# A minibinder for a DUF1834 protein from Magnetobacterium

The target is a DUF1834-containing protein from Magnetobacterium, or possibly one domain of it.

Target sequence: MEDILSIERAIIAKLKTIAALKNVGSYSGQFDTVLTLTLPAVLVMYDSATIDNVAGRGVHGIVTVRFTVLVVGKTSYGRETISTDVRSSLDAVRNALNGLQINGKNKILTWEGEKLEMISKAGEFWYAQSYKFIDSLSEGLKQ

Starting binder sequence: SMSEPERRAERQAFIDAMLRIKELVRAPGAKRKLERFLREVRRNGPDTPYTQFIIRALERLIARA

Computed backbone of the complex, before any changes:
Amino acid sequence: MEDILSIERAIIAKLKTIAALKNVGSYSGQFDTVLTLTLPAVLVMYDSATIDNVAGRGVHGIVTVRFTVLVVGKTSYGRETISTDVRSSLDAVRNALNGLQINGKNKILTWEGEKLEMISKAGEFWYAQSYKFIDSLSEGLKQ
Amino acid sequence: SMSEPERRAERQAFIDAMLRIKELVRAPGAKRKLERFLREVRRNGPDTPYTQFIIRALERLIARA
Repeated sequence: MEDILSIERAIIAKLKTIAALKNVGSYSGQFDTVLTLTLPAVLVMYDSATIDNVAGRGVHGIVTVRFTVLVVGKTSYGRETISTDVRSSLDAVRNALNGLQINGKNKILTWEGEKLEMISKAGEFWYAQSYKFIDSLSEGLKQ
Repeated sequence: SMSEPERRAERQAFIDAMLRIKELVRAPGAKRKLERFLREVRRNGPDTPYTQFIIRALERLIARA
């Protein structure tokens, strides 16, 4: 739980290795460059953490941490068809983040899907990709 | 503690605010329009991290305009 900023930083660091992305930011950091139309761009947003408290043998709680990654790209023409550049950016982000091992631990980020949230007047597609990271509060010696 | 529909609504409001900022920075009288939007966000925005991010972005843009 105290590692949310650490998880966010690991996601950002991985995304910065993707040469095609012109801008990578987070909502907890500086997001000014997304305002400039230098696309494709990505914003990492902490979404939620949920605790499933389980009273039982050997399991005391499961924490699911979720991040939303906004992927913003510009379509060429044909509003009914996602452009190759936008699809390529979505695929590159998913390929980089799905299975990403967080902070060297055997805990991985898992892609949960994507959704088109908005198309701007300028033809920018704003997609949200959902990722989860599952941690356990009481792993270790269990019956 | 927010439900999933509430979180999605917050994301869409955030995207709407970002798009409005992108329009305002190119408009005639950008500084005055950004200041008006900042007052609107401070008055009406929910107390969330997304609102604080929008406020910080507006403050920086106004300072540069």

Every structure and every effect on binding described here is predicted by computation, not measured.

## Contacts with the target's strands

The first variant carries Y50I in helix 3 of the binder, and predicted binding is reduced. In the parent, which is the starting design, Y50 rests against the target's M45. With isoleucine there, the complex cannot be modelled with confidence, so the new contacts are unknown. A shorter, branched side chain may be unable to cover the surface that the flat ring reaches. The parent keeps its tyrosine.

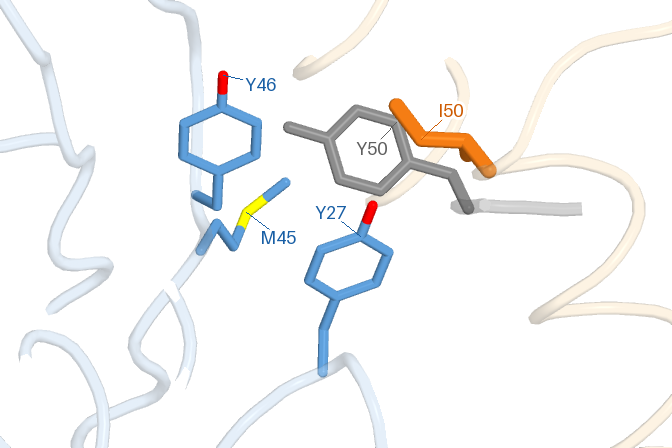
Y50I beside target Y27, M45 and Y46, with the old side chain in gray, the new one in orange and the target's residues in blue. Dashes in these pictures mark polar contacts in a single prediction; some don't hold up in repeat predictions, and the text doesn't count them.

With R8S in helix 1, predicted binding is improved. The binder's R8 forms a salt bridge with target E117, but it also presses its positive charge against target K115. Serine hydrogen-bonds to both. Nearby, the binder's R11 gives up a salt bridge to target D47 and settles against target E117 and A128. The likely lesson is that a small, neutral hydroxyl can serve two oppositely charged neighbours without repelling either. This variant becomes the parent.

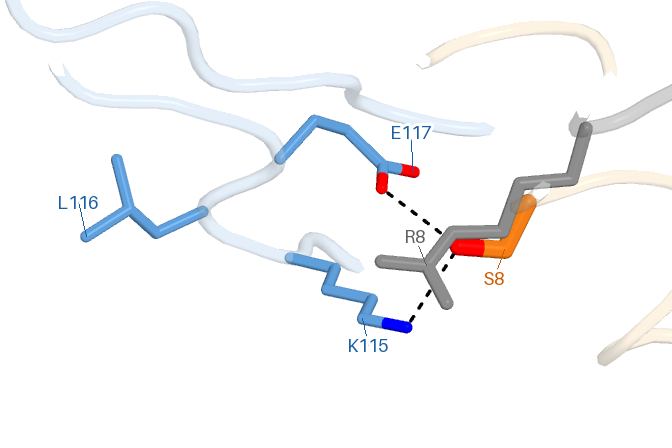
R8S next to target K115, L116 and E117.

## Helix 1 and the far end of helix 3

The pair L19W/R60G greatly reduces predicted binding. In helix 1, L19 lies on target S120 and W126, whereas tryptophan touches S120 and A122 and leaves W126. In helix 3, R60 hydrogen-bonds to the backbone of target G29, and glycine offers no lasting contact. The binder's Q12 and I15 also lose contacts with target E117. An oversized ring could disturb helix 1, and glycine tends to destabilize helices, so either substitution may be responsible. Neither is kept.

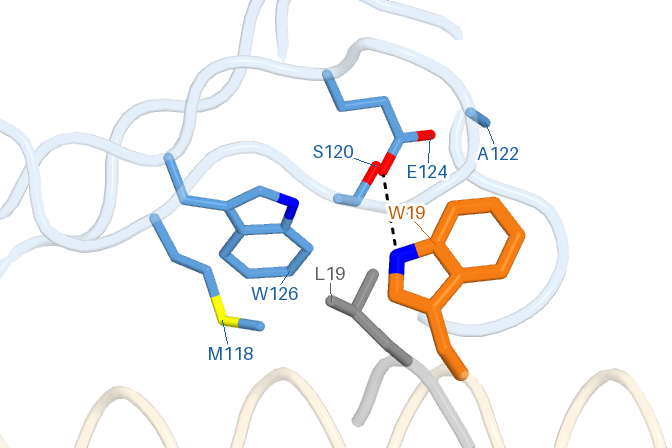
L19W among target M118, S120, A122, E124 and W126.

Next comes R11Y/Q12K/I15F/I21L, all in helix 1, and predicted binding is sharply reduced. In the parent, R11 makes a salt bridge to target E117, Q12 hydrogen-bonds to it, and I15 fits against it and target M118 and W126. The binder's I21 touches target L35. The variant yields no reliable model of the complex. Remaking so much of the surface facing E117, with added aromatic bulk, is a plausible cause, but the individual effects cannot be separated. The parent stands.

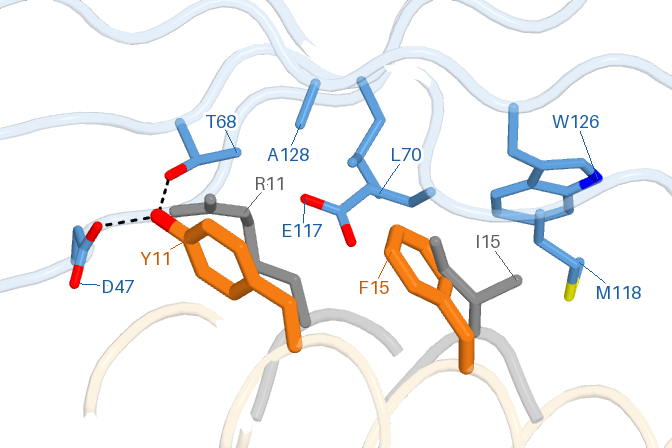
R11Y and I15F with target D47, T68, L70, E117, M118, W126 and A128.

Predicted binding is also much reduced by S8D/R60L. Aspartate loses the hydrogen bonds that S8 makes to target K115 and E117 and finds no stable replacement. Leucine cannot keep the bond from R60 to the target's G29 backbone and only grazes target D32. A negative charge at position 8 might suit K115 but would be expected to repel E117, the mirror image of arginine's problem. That remains an inference, since position 60 changes too, and both substitutions are dropped.

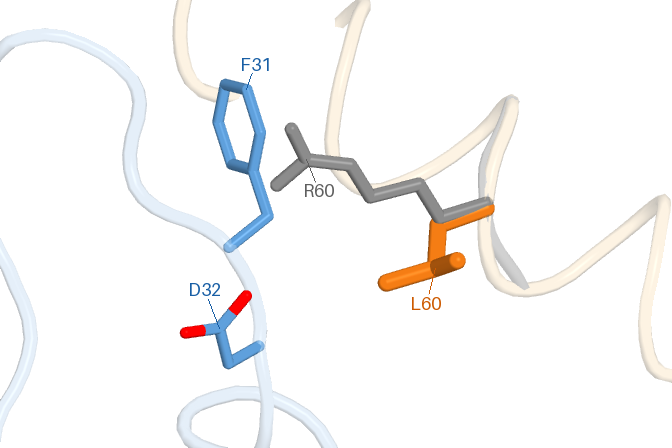
R60L near target F31 and D32, with the old binder laid onto the new pose.

M2R/R60E gives improved predicted binding. In the binder's N-terminal loop, M2 has no consistent partner, while arginine lightly brushes target D47 and S48. At position 60, glutamate trades the bond to the target's G29 backbone for contact with the ring of target F31. The gain comes even though the binder's E10 now lies near the like charge of target D47. A positive charge near D47 may help, as may the new contact with F31, but neither substitution is tested alone. Both pass into the new parent.

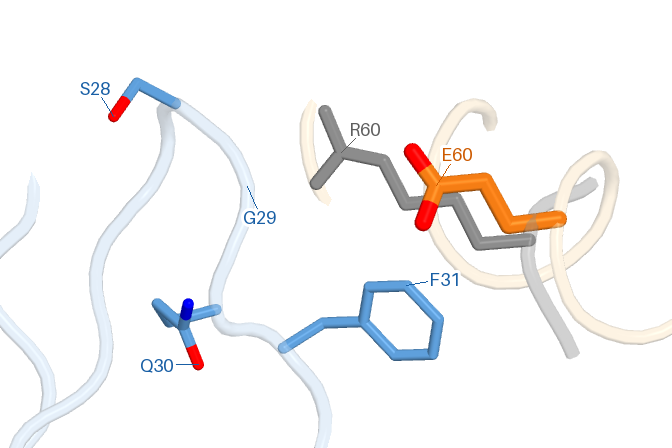
R60E alongside target S28, G29, Q30 and F31.

## The middle of helix 1

For S1I/R11F/D16Y/P49K, predicted binding is reduced by a wide margin. At the binder's N-terminus, isoleucine makes firmer contact with target T50 than serine does. Tyrosine at 16 lies on target M118 as aspartate does, and lysine at 49 replaces proline's contact with target Y46 by hydrogen bonds to the backbone of Y46 and D47. Phenylalanine at 11 touches target M45 and T68 but cannot form arginine's salt bridge to E117, and the binder's Y50 loses its hydrogen bond to target D47. These losses may outweigh the new contacts, and the variant is set aside.

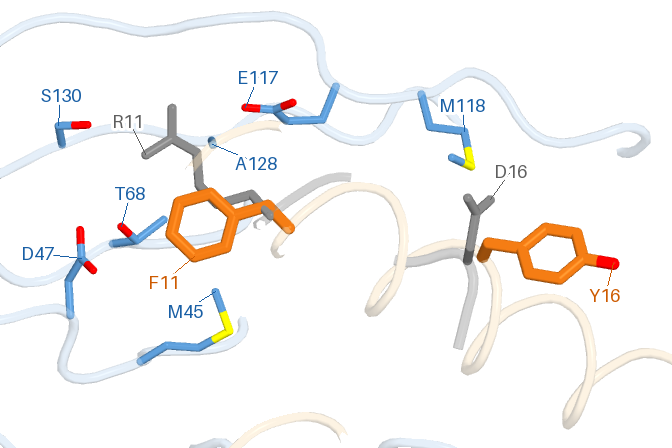
R11F and D16Y with target M45, D47, T68, E117, M118, A128 and S130.

The variant R11N/R26M shows reduced predicted binding. Position 26, in helix 1, has no steady contact with the target as either arginine or methionine, which directs suspicion toward position 11. Asparagine still hydrogen-bonds to target E117, but it lacks the charge for a salt bridge and no longer reaches target T68 or A128. Polarity alone seems insufficient here. The parent retains both arginines.

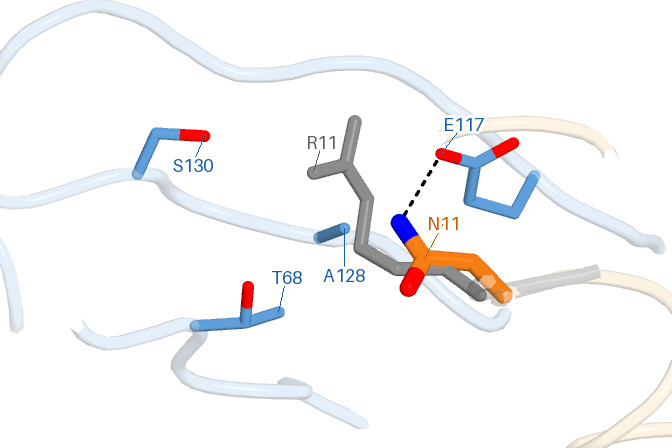
R11N facing target T68, E117, A128 and S130.

D16E on its own leaves predicted binding essentially unchanged. Both aspartate and glutamate lean against target M118. The substitution keeps the charge and adds one methylene group, for which this contact appears to have little use. The parent stays as it is.

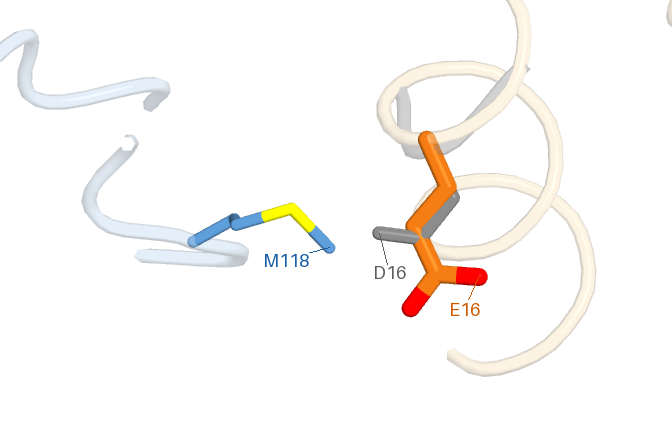
D16E beside target M118.

When the substitution is F14L, predicted binding is reduced. The binder's F14 spans a hydrophobic patch formed by L43, M45 and L70 on the target's strands, and leucine holds on to M45 only. The binder's M18 picks up contacts with target F31, L43 and W126, apparently without making up the difference, and its R56 loses a hydrogen bond to the target's Y27 backbone. The patch seems to need the breadth of a ring as well as hydrophobicity, so F14 stays.

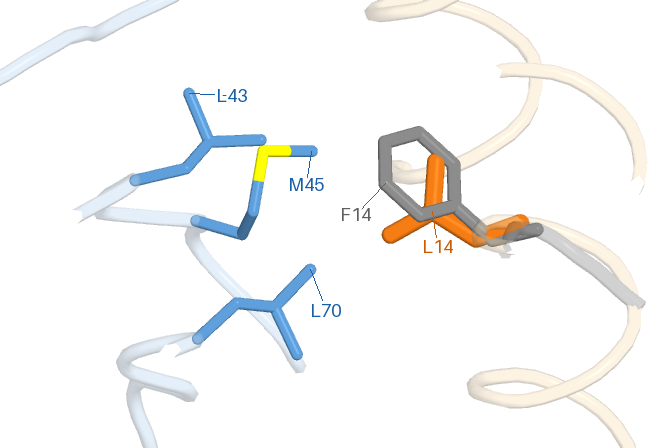
F14L over target L43, M45 and L70.

At the neighbouring position, I15W brings a large reduction in predicted binding. Isoleucine nestles against target E117, M118 and W126. With tryptophan, no trustworthy binding arrangement emerges, so a clash can only be inferred, but the space probably cannot take so large a side chain. The earlier variant containing I15F fits this reading, although it changes other positions as well. Isoleucine remains.

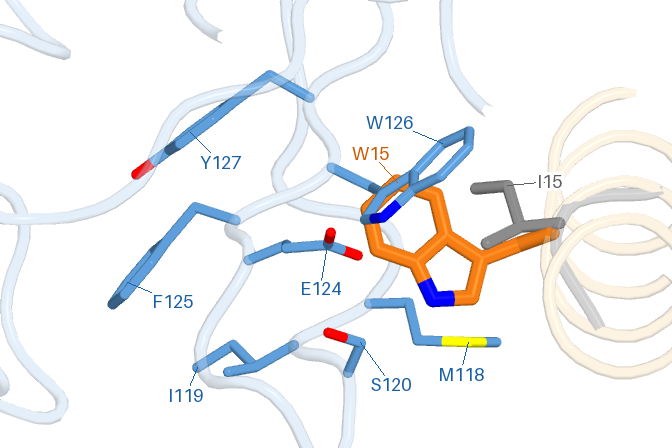
I15W near target M118, S120, E124 and W126, with the variant laid onto the parent's pose.

## Across helices 1 and 3

Combining D16E/M18L/K22R/Q52E improves predicted binding. In helix 1, M18 only skims target V34, L35 and W126, whereas leucine sits firmly against V34 and W126. Arginine at 22 preserves lysine's contact with target L35 and its salt bridge to target E124. Position 16 stays on target M118, and position 52 in helix 3 remains in marginal contact with target Y27. Since D16E alone makes no clear difference, the gain probably involves the others. The closer fit of L18 is the most visible change, though it is not isolated. All four substitutions are carried forward in the new parent.

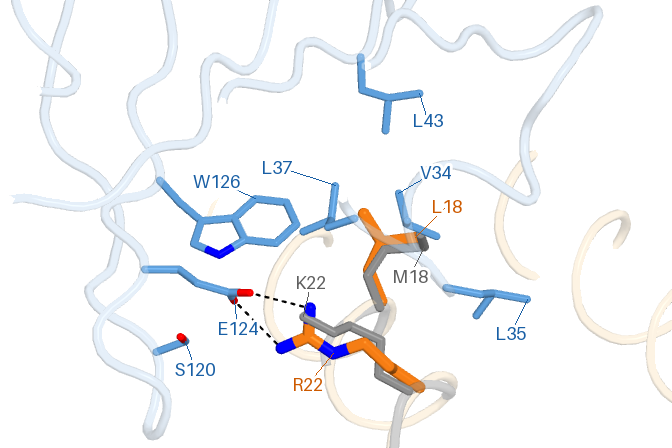
K22R and M18L with target V34, L35, L37, L43, S120, E124 and W126.

R11P reduces predicted binding. Proline still touches target E117 and A128, but the salt bridge to E117 and the contact with target T68 disappear. The binder's S8 also loses its hydrogen bonds to target K115 and E117, and its R2 loses the salt bridge it makes to target D47 in this parent. Proline may distort helix 1, which would explain why the losses spread. Like tyrosine, phenylalanine and asparagine, it also lacks arginine's positive charge. R11 is retained.

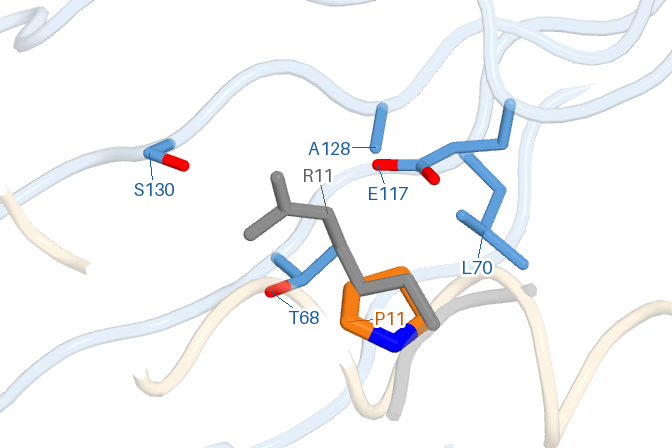
R11P opposite target T68, L70, E117, A128 and S130.

With S8R/L19I/R22K/E52Q, predicted binding is strongly reduced. Apart from L19I, these substitutions restore starting residues. Arginine at 8 regains the salt bridge to target E117 and again crowds the like charge of K115. Lysine at 22 keeps its bridge to target E124 but leaves L35, and glutamine at 52 loses the faint contact with target Y27. Isoleucine at 19 adds target M118 to leucine's contacts with S120 and W126. The result agrees with the earlier preference for serine at 8, though the other substitutions may contribute. The parent is left unaltered.

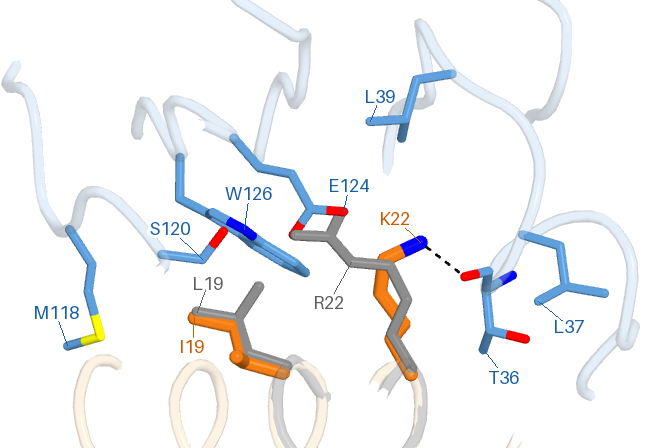
R22K and L19I near target L37, M118, S120, E124 and W126, with the old binder laid onto the new pose.

In helix 3, F53K leads to reduced predicted binding. The binder's F53 lies amid target S26, Y27, F31, L43 and M45, and lysine keeps only the contact with Y27. The binder's F14 also slips away from target L43. A slender, charged side chain is probably a poor filler for this largely hydrophobic site, and the phenylalanine is kept.

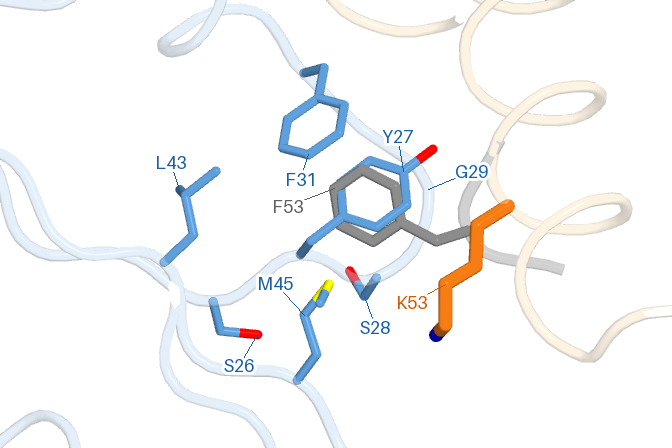
F53K among target S26, Y27, F31, L43 and M45.

The variant S8H/Q12V/R26K/D47P has reduced predicted binding. Histidine at 8 touches target K115 and E117 but hydrogen-bonds only to E117, where serine bonds to both. Valine at 12 stays against E117 but cannot make glutamine's hydrogen bonds to its side chain and backbone. Lysine at 26 loses a slight contact with target L35, and the binder's own position 47, in a loop, has no stable target contact before or after. The thinner hydrogen bonding around E117 is a likely cause, and the variant is not adopted.

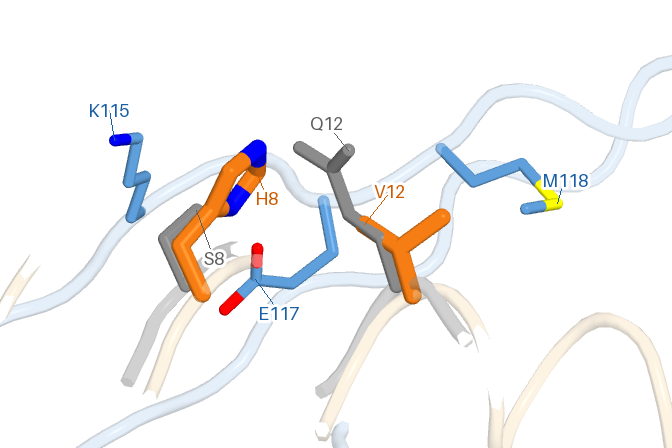
S8H and Q12V beside target K115, E117 and M118.

## The interface as a whole

The best design carries M2R/R8S/D16E/M18L/K22R/Q52E/R60E. Its predicted binding is greatly improved over the starting design, and its interface is modelled with confidence.

Final binder sequence: SRSEPERSAERQAFIEALLRIRELVRAPGAKRKLERFLREVRRNGPDTPYTEFIIRALEELIARA

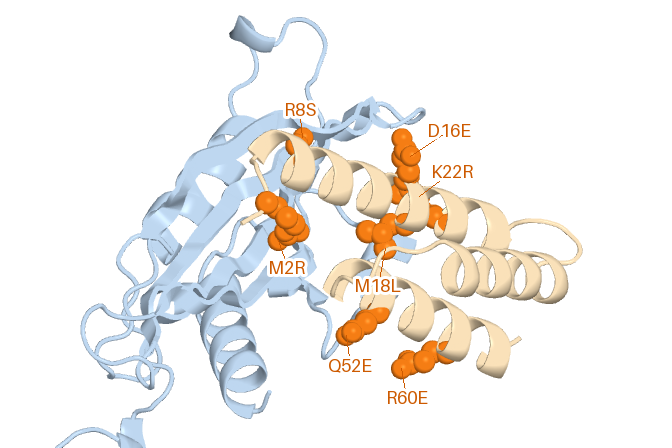
The final complex, with the target in pale blue, the binder in pale orange and the side chains that differ from the start as orange spheres.

The predictions favor a hydrophobic centre with well-matched side chains. The binder's F14 covers target L43, M45 and L70, while its F53 and Y50 bring rings to the surface around target Y27, F31 and M45. Replacing any of these rings with the side chains tried reduces predicted binding. Near target W126, the favored design uses medium-sized aliphatic residues, I15, L18 and L19, with the clearest evidence against extra bulk at position 15.

Around target E117, the predictions favor a small neutral hydrogen-bonding residue at binder position 8, a long positive side chain at 11 and glutamine at 12. At the edges, the binder's R2, R22 and R64 pair with target D47, E124 and D32, and its E60 lies on target F31, although none of these is tested alone. Position 16 accepts either acidic residue.

The changes to avoid, by these predictions, are a charge at position 8 beside the target's mixed K115 and E117 pair, loss of arginine at 11, tryptophan at 15, and shrinking or charging the aromatic residues at the centre.